Designing a nanobody against an HTH LytTR-type domain-containing protein

The target is a bacterial HTH LytTR-type domain-containing protein: MARLLAPASTAPAAPPLRWIRASSGELTHQVPVDQVLYFQADDKYTVVRTAQAEHLIRTPILELAAQLDPQQFQQVHRSTLVNLAALAGTRRDEASRLWLRLHGVAQELPVSRAYVHLFRAM

The starting nanobody, numbered sequentially along its chain, is: EVQLQASGGGLVQAGGSLRLSCAASGRDASDRYMAWFRQAPGKEREFVTAIRRSGIPTSYTDSVKGRFTISRDNAKNTVYLEMNSLKPEDTAVYYCATADPLSTVNPPREGSYDYWGQGTQVTVSS

Predicted structure:
């Protein structure tokens, strides 16, 4: 007899992170997750960007994605998680690459082809 | 221990351009964040811009946005500041500095940058 029921997804893991603790040596920064505009992998580190500053942590993007609220943070590139509340709009460049514009920072974020469908015009 | 050598300053007329260089040497020089600061006569030293080890600029102070560009060449352990559309207000000694990536916030908070170059003078005449 074939199995007719799809398996339920596992129960949710621990509650999403509320804080990012960015510490090394003697310095510790406790960054509220709601203030983070994006996370972006950069060489050995992950950048934690707020409107005021950027911090560095060692936690990879994939591990952060598993610990953040998926309704608040969306992966848009293998290197990048964006806070959807910070999204101001999108832009295409001369090569038709999609770029995200954010409130509070001038840096635009590239969207890889796998995620472009998330930003189609309504 | 890191040594920094800034160069490329000089006298230039308003509207002109200069390119500053900062060569880093010493143990672990290639693993560090690098930044430019400047100090105008009679003023406190101010942050200008910084660059990630990957070559992505972190931020620019508002007065230089759109005119200055930071870049780096990790093979040479050298950071550059390309300064265009120079104004008399840009007259300052420009310093390069480094920090451990895990010990700094950009723009910096107190004490983040631990090695400093001697600076290079930029003078913009009207």
């Amino acid at each position: 007899m074939a199995r007719l029921l799809a398996p339920a997804s596992t129960a949710p893991a621990a509650p999403p992170l509320r804080w990012i603790r960015a510490s090394s040596g003697e310095l510790t920064h406790q960054v509220p997750v709601d203030q983070v505009l994006y996370f972006q992998a950069d060489d050995k580190y992950t950048v934690v960007r707020t409107a005021q500053a950027e911090h560095l942590i060692r936690t990879p993007i994939l591990e952060l994605a598993a610990q953040l609220d998926p309704q608040q943070f969306q992966q848009v590139h293998r290197s990048t998680l964006v806070n959807l509340a910070a999204l101001a709009g999108t832009r295409r460049d001369e090569a038709s690459r999609l770029w995200l514009r954010l409130h509070g920072v001038a840096q635009e974020l590239p969207v890889s082809r796998a995620y472009v469908h998330l930003f189609r015009a309504m | 221990e890191v040594q920094l050598q800034a160069s490329g300053g000089g006298l230039v007329q308003a509207g002109g351009s200069l390119r500053l260089s900062c060569a880093a040497s010493g143990r672990d020089a290639s693993d560090r964040y690098m930044a430019w600061f400047r100090q105008a006569p009679g003023k406190e030293r101010e942050f200008v811009t910084a660059i990630r080890r990957s070559g992505i600029p972190t931020s620019y102070t508002d007065s230089v946005k759109g005119r200055f560009t930071i870049s780096r060449d990790n093979a040479k352990n050298t950071v550059y500041l390309e300064m265009n559309s120079l104004k008399p207000e840009d007259t300052a000694v420009y310093y390069c500095a480094t920090a451990d990536p895990l010990s700094t916030v950009n723009p910096p908070r107190e004490g983040s940058y631990d090695y400093w170059g001697q600076g290079t003078q930029v003078t913009v005449s009207s």

All structures and effects on binding described here are computed estimates, untested by experiment.

1. Ile56, in the binder's CDR2, only grazes target Gln107. Does Ile56→Trp favour binding or disfavour it? Result: it is predicted to disfavour it. The variant has no reliable modelled placement on the target, so there are no contacts to explain why. The starting design remains the template, the best design so far and the basis for the next swap.

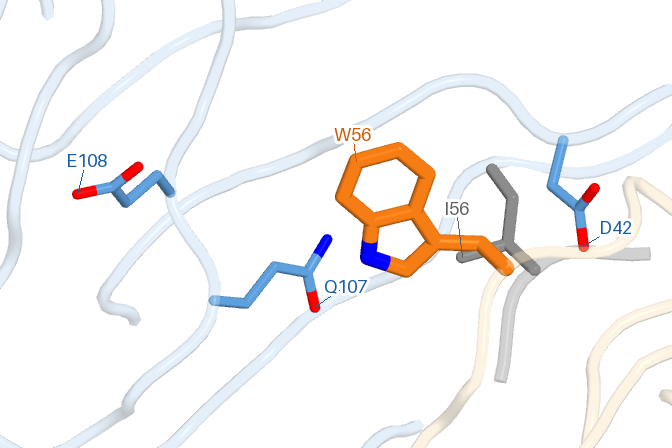
Ile56→Trp beside target Asp42, Gln107 and Glu108, with the old side chain gray, the new one orange and target residues blue. In every panel, a dashed line is a polar contact in that particular model; the description keeps to bonds found in a majority of the models.

2. Binder Tyr33, in CDR1, hydrogen-bonds to target Glu54 and rests against target Leu56. Is Tyr33→Thr affinity-enhancing, affinity-reducing or affinity-neutral? Result: affinity-reducing, by prediction, so the template stands. No dependable binding arrangement emerges. Threonine keeps a hydroxyl, but is probably too short to reach where the aromatic side chain does.

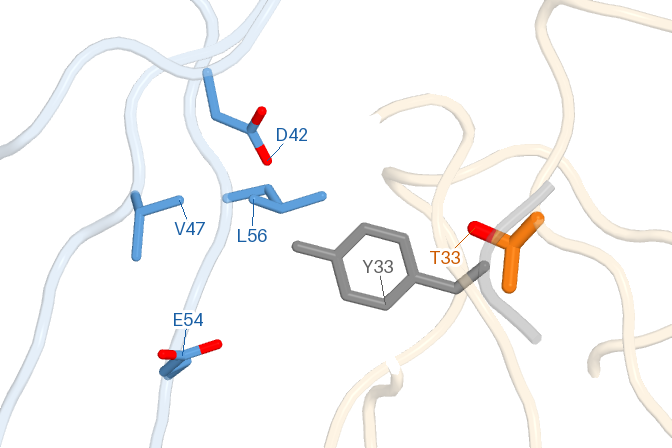
Tyr33→Thr with target Asp42, Val47, Glu54 and Leu56.

3. Binder Pro107, in CDR3, lies against target Ala53. Relative to the template, is the Pro107→Tyr variant a tighter or a looser binder? Result: much tighter, as modelled, and it becomes the template. The tyrosine lies along target Arg49, Gln52, Ala53 and Glu54, hydrogen-bonds to Arg49, and pairs its backbone with that of Gln52. Nearby, binder Thr104 gains a hydrogen bond to target His55, and binder Val105 a backbone bond to target Glu54, though some contacts go, including binder Tyr33's bond to Glu54. The gain plausibly comes from a broad ring, a polar tip and a backbone NH, all of which proline lacks.

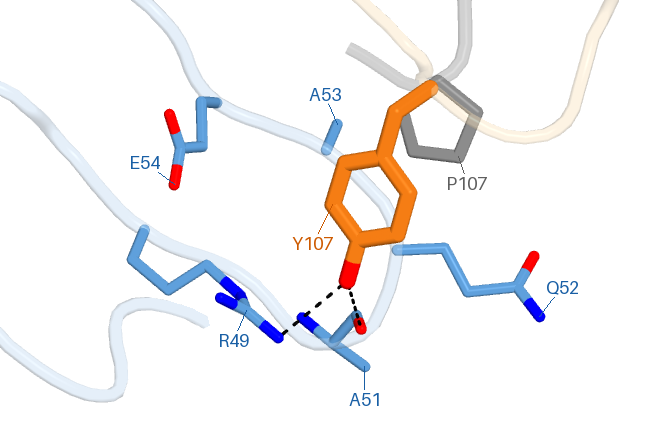
Pro107→Tyr with target Arg49, Ala51, Gln52, Ala53 and Glu54.

4. Binder Thr104, in CDR3, touches target His29 and His55, hydrogen-bonds to His55, and bonds through its backbone to target Ser24. Would Thr104→Pro make the nanobody bind any differently? Result: yes, more weakly in the prediction, and the swap is dropped. Proline still touches both histidines, but the hydrogen bonds from this position vanish, as does binder Tyr107's bond to target Arg49. Binder Leu102 picks up a backbone bond to Ser24, apparently too little compensation for losing threonine's hydroxyl and backbone NH.

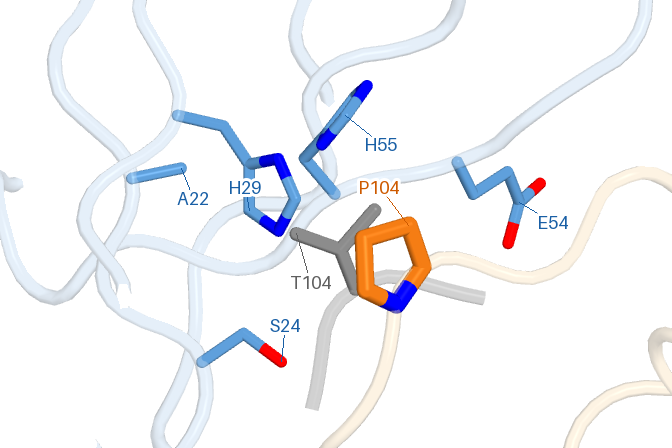
Thr104→Pro with target Ser24, His29, Glu54 and His55.

5. In the binder's CDR2, Ile56 brushes target Asp42 and Gln107, and Ser59 has no lasting contact; in CDR3, Leu102 leans on target Tyr45. Does Ile56→Trp + Ser59→Glu + Leu102→Met render the binder less effective? Result: no, it is predicted to be more effective, and all three swaps enter the template. Trp56 settles against target Gln40 and Leu109, while Met102 keeps the Tyr45 contact. Glu59 forms a salt bridge with target Arg49, touches target Val105 and Ala106, and hydrogen-bonds to the Ala106 backbone. Binder Pro57 and Tyr60 now meet target Gln107. An acid suits the positive Arg49, but no single swap can take the credit. Since Trp56 alone fared worse in step 1, it may depend on its new surroundings or simply be carried by its companions.

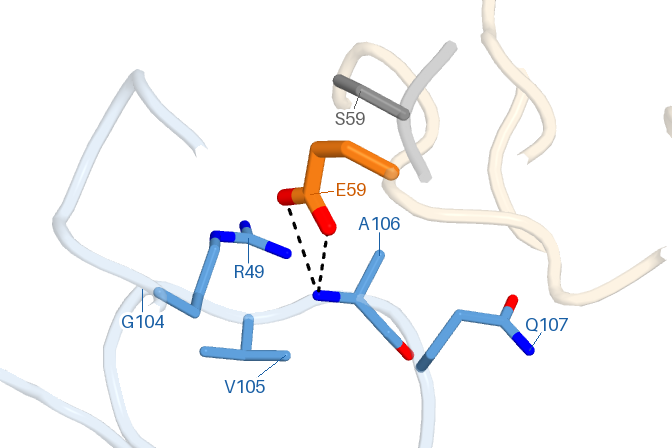
Ser59→Glu with target Arg49, Val105, Ala106 and Gln107.

6. Binder Tyr107 now lies against target Arg49, Gln52 and Ala53, hydrogen-bonding to Arg49 and to the backbones of Ala51 and Gln52. Does Tyr107→Glu favour binding or disfavour it? Result: the prediction strongly disfavours it, so tyrosine stays. Glutamate makes a salt bridge with Arg49 but sits near the like charge of target Glu54. The ring's contacts disappear, and binder Thr58 loses its hold on Arg49 and Glu54. The salt bridge seems poor payment for those losses.

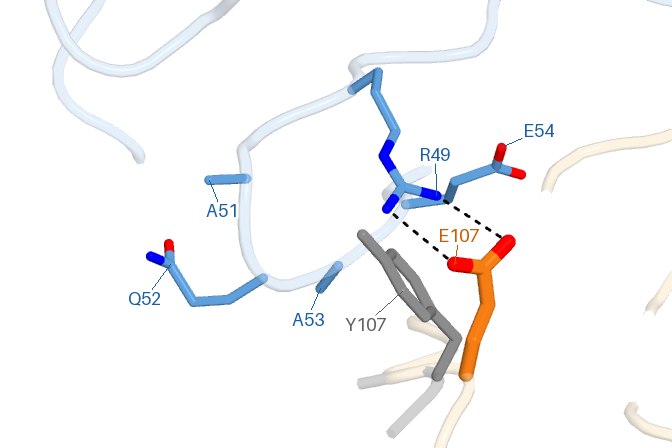
Tyr107→Glu with target Arg49, Ala51, Gln52, Ala53 and Glu54.

7. Take the same binder tyrosine, stretched along target Arg49 and the Ala51 to Ala53 segment. How should Tyr107→Asp be categorised: affinity-enhancing, affinity-reducing or affinity-neutral? Result: sharply affinity-reducing, as computed, leaving the template unchanged. The modelled complex is too uncertain to read. Aspartate presumably shares glutamate's drawbacks, with even less reach.

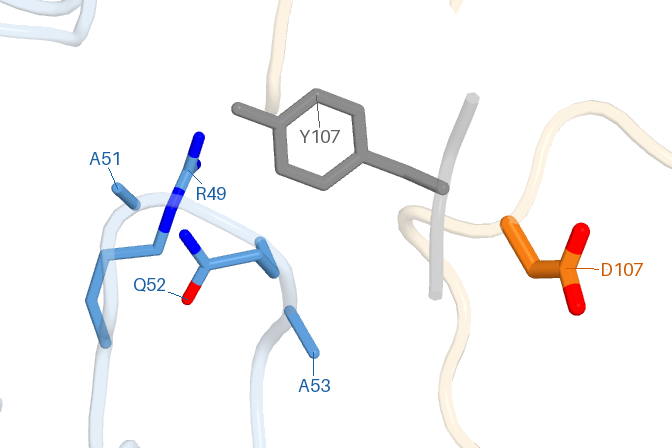
Tyr107→Asp with target Arg49, Ala51, Gln52 and Ala53.

8. Binder Arg52, in CDR2, hydrogen-bonds to target Tyr38 and Gln40, contacts Val47, and forms a salt bridge with Glu54. Is the Arg52→Leu variant a tighter or a looser binder than the template? Result: far looser, by prediction, and arginine is kept. Leucine merely touches Glu54, and the nanobody shifts on the target. Binder Arg53 loses its salt bridge to target Asp43, and binder Ser54 its hydrogen bond to target Asp42. The long, charged arginine probably anchors the loop in a way no short hydrocarbon can.

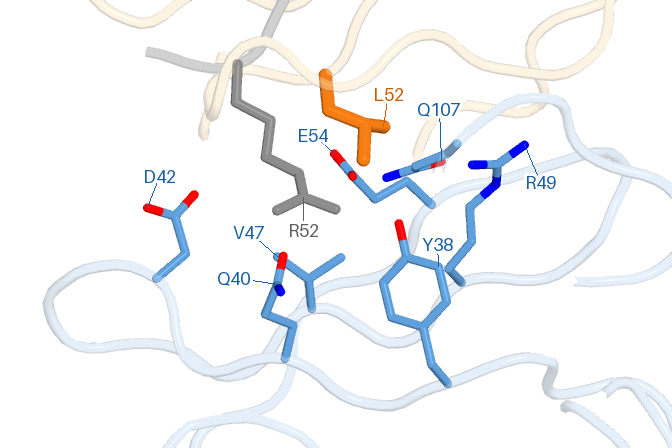
Arg52→Leu with target Tyr38, Gln40, Val47 and Glu54.

9. Return to binder Tyr107, with its hydrogen bonds to target Arg49, Ala51 and Gln52. Would Tyr107→His change how the nanobody binds? Result: yes, it is expected to bind much more weakly, and the template holds. No trustworthy docked arrangement is found. Histidine is both aromatic and polar, but its smaller ring may be unable to span the same partners.

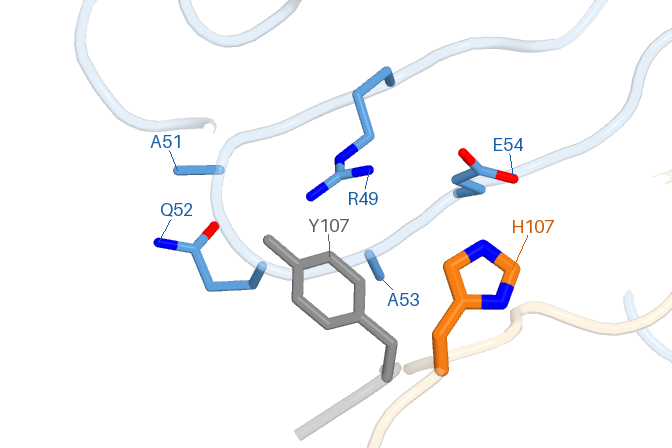
Tyr107→His with target Arg49, Ala51, Gln52 and Ala53.

10. The ring of binder Tyr107 also covers target Arg49, Gln52 and Ala53. Does Tyr107→Trp render the binder less effective? Result: yes, far less effective in the model, so it is not adopted. Tryptophan covers Arg49 and Ala51 through Glu54, and keeps the backbone pairing with Gln52. Yet the hydrogen bonds to Arg49 and the Ala51 backbone are gone, and binder Tyr60 parts from target Gln107. This suggests that tyrosine's hydroxyl matters as well as its ring.

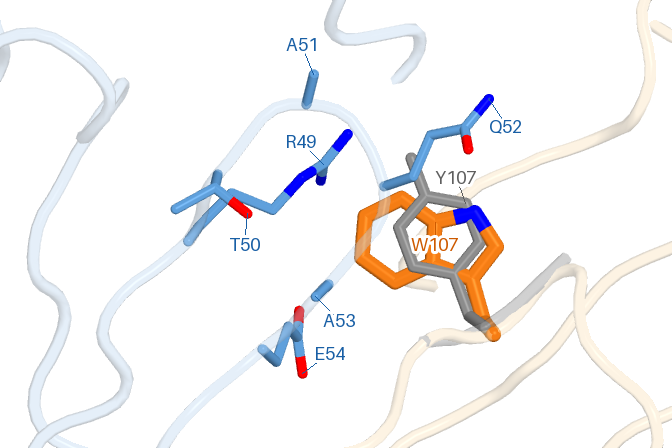
Tyr107→Trp with target Arg49, Ala51, Gln52, Ala53 and Glu54.

11. Binder Pro57, in CDR2, sits against target Gln107. Does Pro57→Asn favour binding or disfavour it? Result: it heavily disfavours predicted binding, and proline remains. The variant finds no convincing position on the target. The proline's modest contact hardly explains so large a drop; its rigidity may hold the loop in shape.

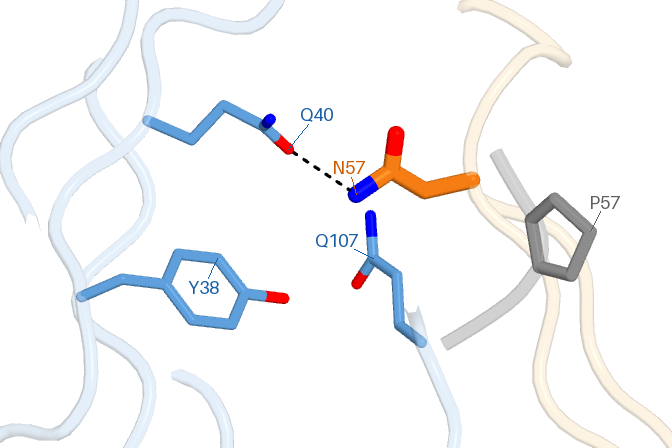
Pro57→Asn with target Tyr38, Gln40 and Gln107.

12. Binder Val105, in CDR3, makes a backbone-to-backbone hydrogen bond with target Glu54. Is Val105→Thr affinity-enhancing, affinity-reducing or affinity-neutral? Result: greatly affinity-reducing, according to the prediction, so valine stays and the variant's placement is left uncertain. Threonine has a similar shape and could make the same backbone bond, so the contacts do not explain this. Perhaps the loop needs a nonpolar side chain here.

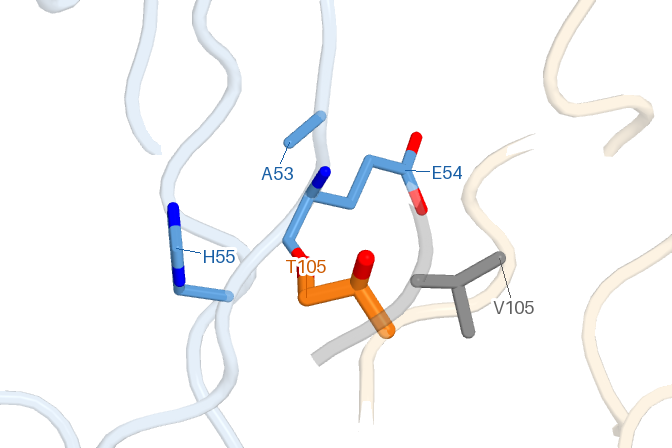
Val105→Thr with target Ala53, Glu54 and His55.

13. Consider binder Tyr107 again, bonded to target Arg49 and the backbones of Ala51 and Gln52. Relative to the template, does Tyr107→Arg give a tighter or a looser binder? Result: a much looser one, as modelled, and it is set aside. Arginine forms a salt bridge with target Glu54 and a hydrogen bond to target Gln107, but brings its positive charge close to Arg49. As in step 6, binder Thr58 loses its contacts with Arg49 and Glu54. With opposite charges side by side on the target, either sign apparently meets repulsion.

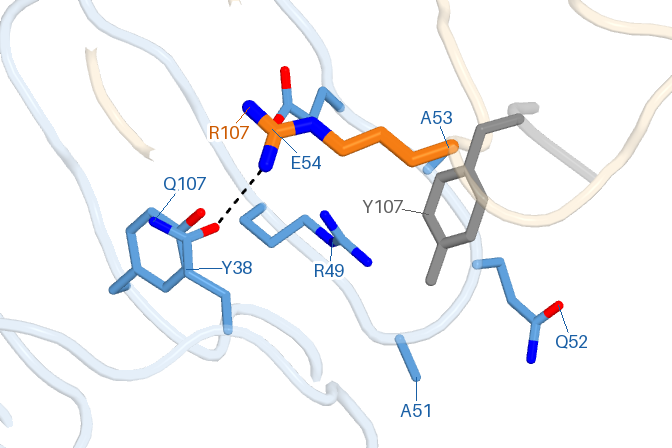
Tyr107→Arg with target Arg49, Gln52, Glu54 and Gln107.

14. Binder Met102, in CDR3, rests on target Tyr45. Would Met102→Ser make any difference to binding? Result: yes, the nanobody is predicted to bind more strongly, and this becomes the template. Serine only skims target Tyr45 and Leu56. Elsewhere, binder Arg52 gains a salt bridge with target Asp42 and closer contact with Glu54, although binder Arg53 nears the like charge of target Lys44 and binder Tyr60 leaves target Gln107. The benefit may be indirect, with a smaller side chain letting CDR2 seat better.

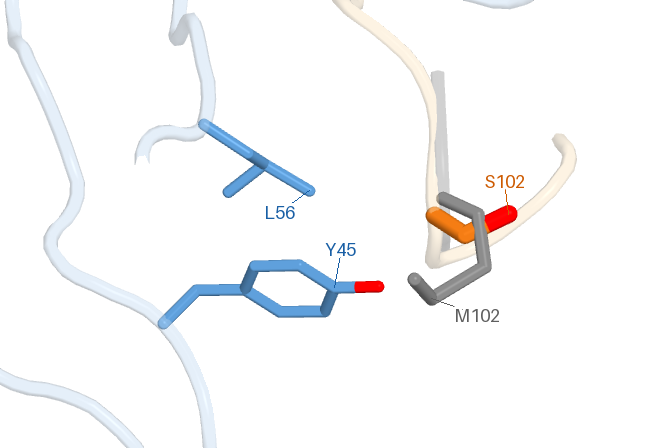
Met102→Ser with target Tyr45 and Leu56.

15. In this template, binder Tyr107 keeps its hydrogen bonds and lies against target Arg49, Ala51, Gln52 and Ala53. Does Tyr107→Pro, restoring the starting residue, render the binder less effective? Result: yes, much less effective by prediction, so tyrosine is retained. Proline touches Arg49 and Glu54 but makes no hydrogen bonds, and binder Arg52 loses its salt bridge to target Asp42. As in step 3, the ring, hydroxyl and backbone NH appear to make the difference.

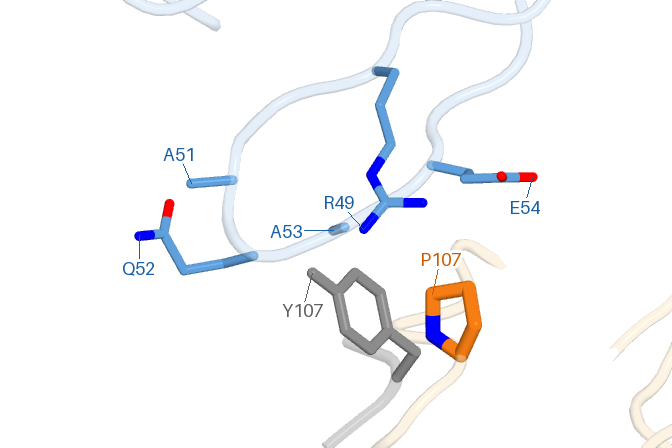
Tyr107→Pro with target Arg49, Ala51, Gln52, Ala53 and Glu54.

The best design comes from step 14 and carries Ile56→Trp + Ser59→Glu + Leu102→Ser + Pro107→Tyr. Its interface is modelled with confidence, and it is predicted to bind far better than the start: EVQLQASGGGLVQAGGSLRLSCAASGRDASDRYMAWFRQAPGKEREFVTAIRRSGWPTEYTDSVKGRFTISRDNAKNTVYLEMNSLKPEDTAVYYCATADPSSTVNYPREGSYDYWGQGTQVTVSS

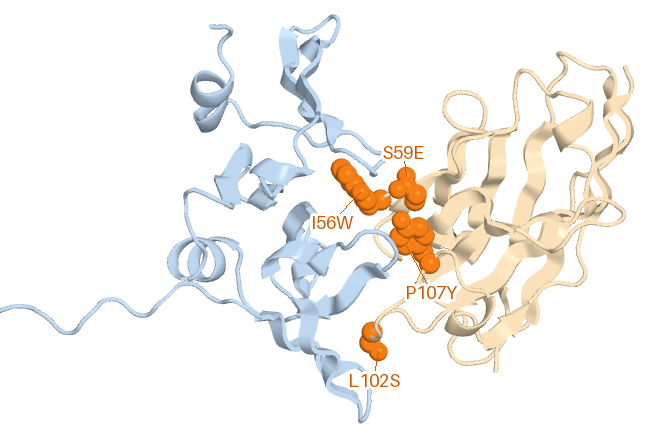
The whole final complex, with the target pale blue, the binder pale orange and side chains that differ from the start as orange spheres.

What does this target want from a binder? In CDR3, the predictions favour tyrosine at 107, bonding to target Arg49 and the backbone of Ala51 and Gln52. They also favour threonine at 104 beside target His55, valine at 105 along the Glu54 strand, and a small serine at 102. In CDR2, they favour arginine at 52, reaching target Tyr38, Gln40, Asp42 and Glu54, and a rigid proline at 57. Binder Trp56 against target Leu109 and binder Glu59 paired with target Arg49 are supported only as part of a combined change.

The predictions argue against charges, other aromatic rings or proline at binder position 107, and against leucine at 52, asparagine at 57, proline at 104 and threonine at 105. Shortening binder Tyr33 to threonine is also disfavoured, though it was tried only in the starting design.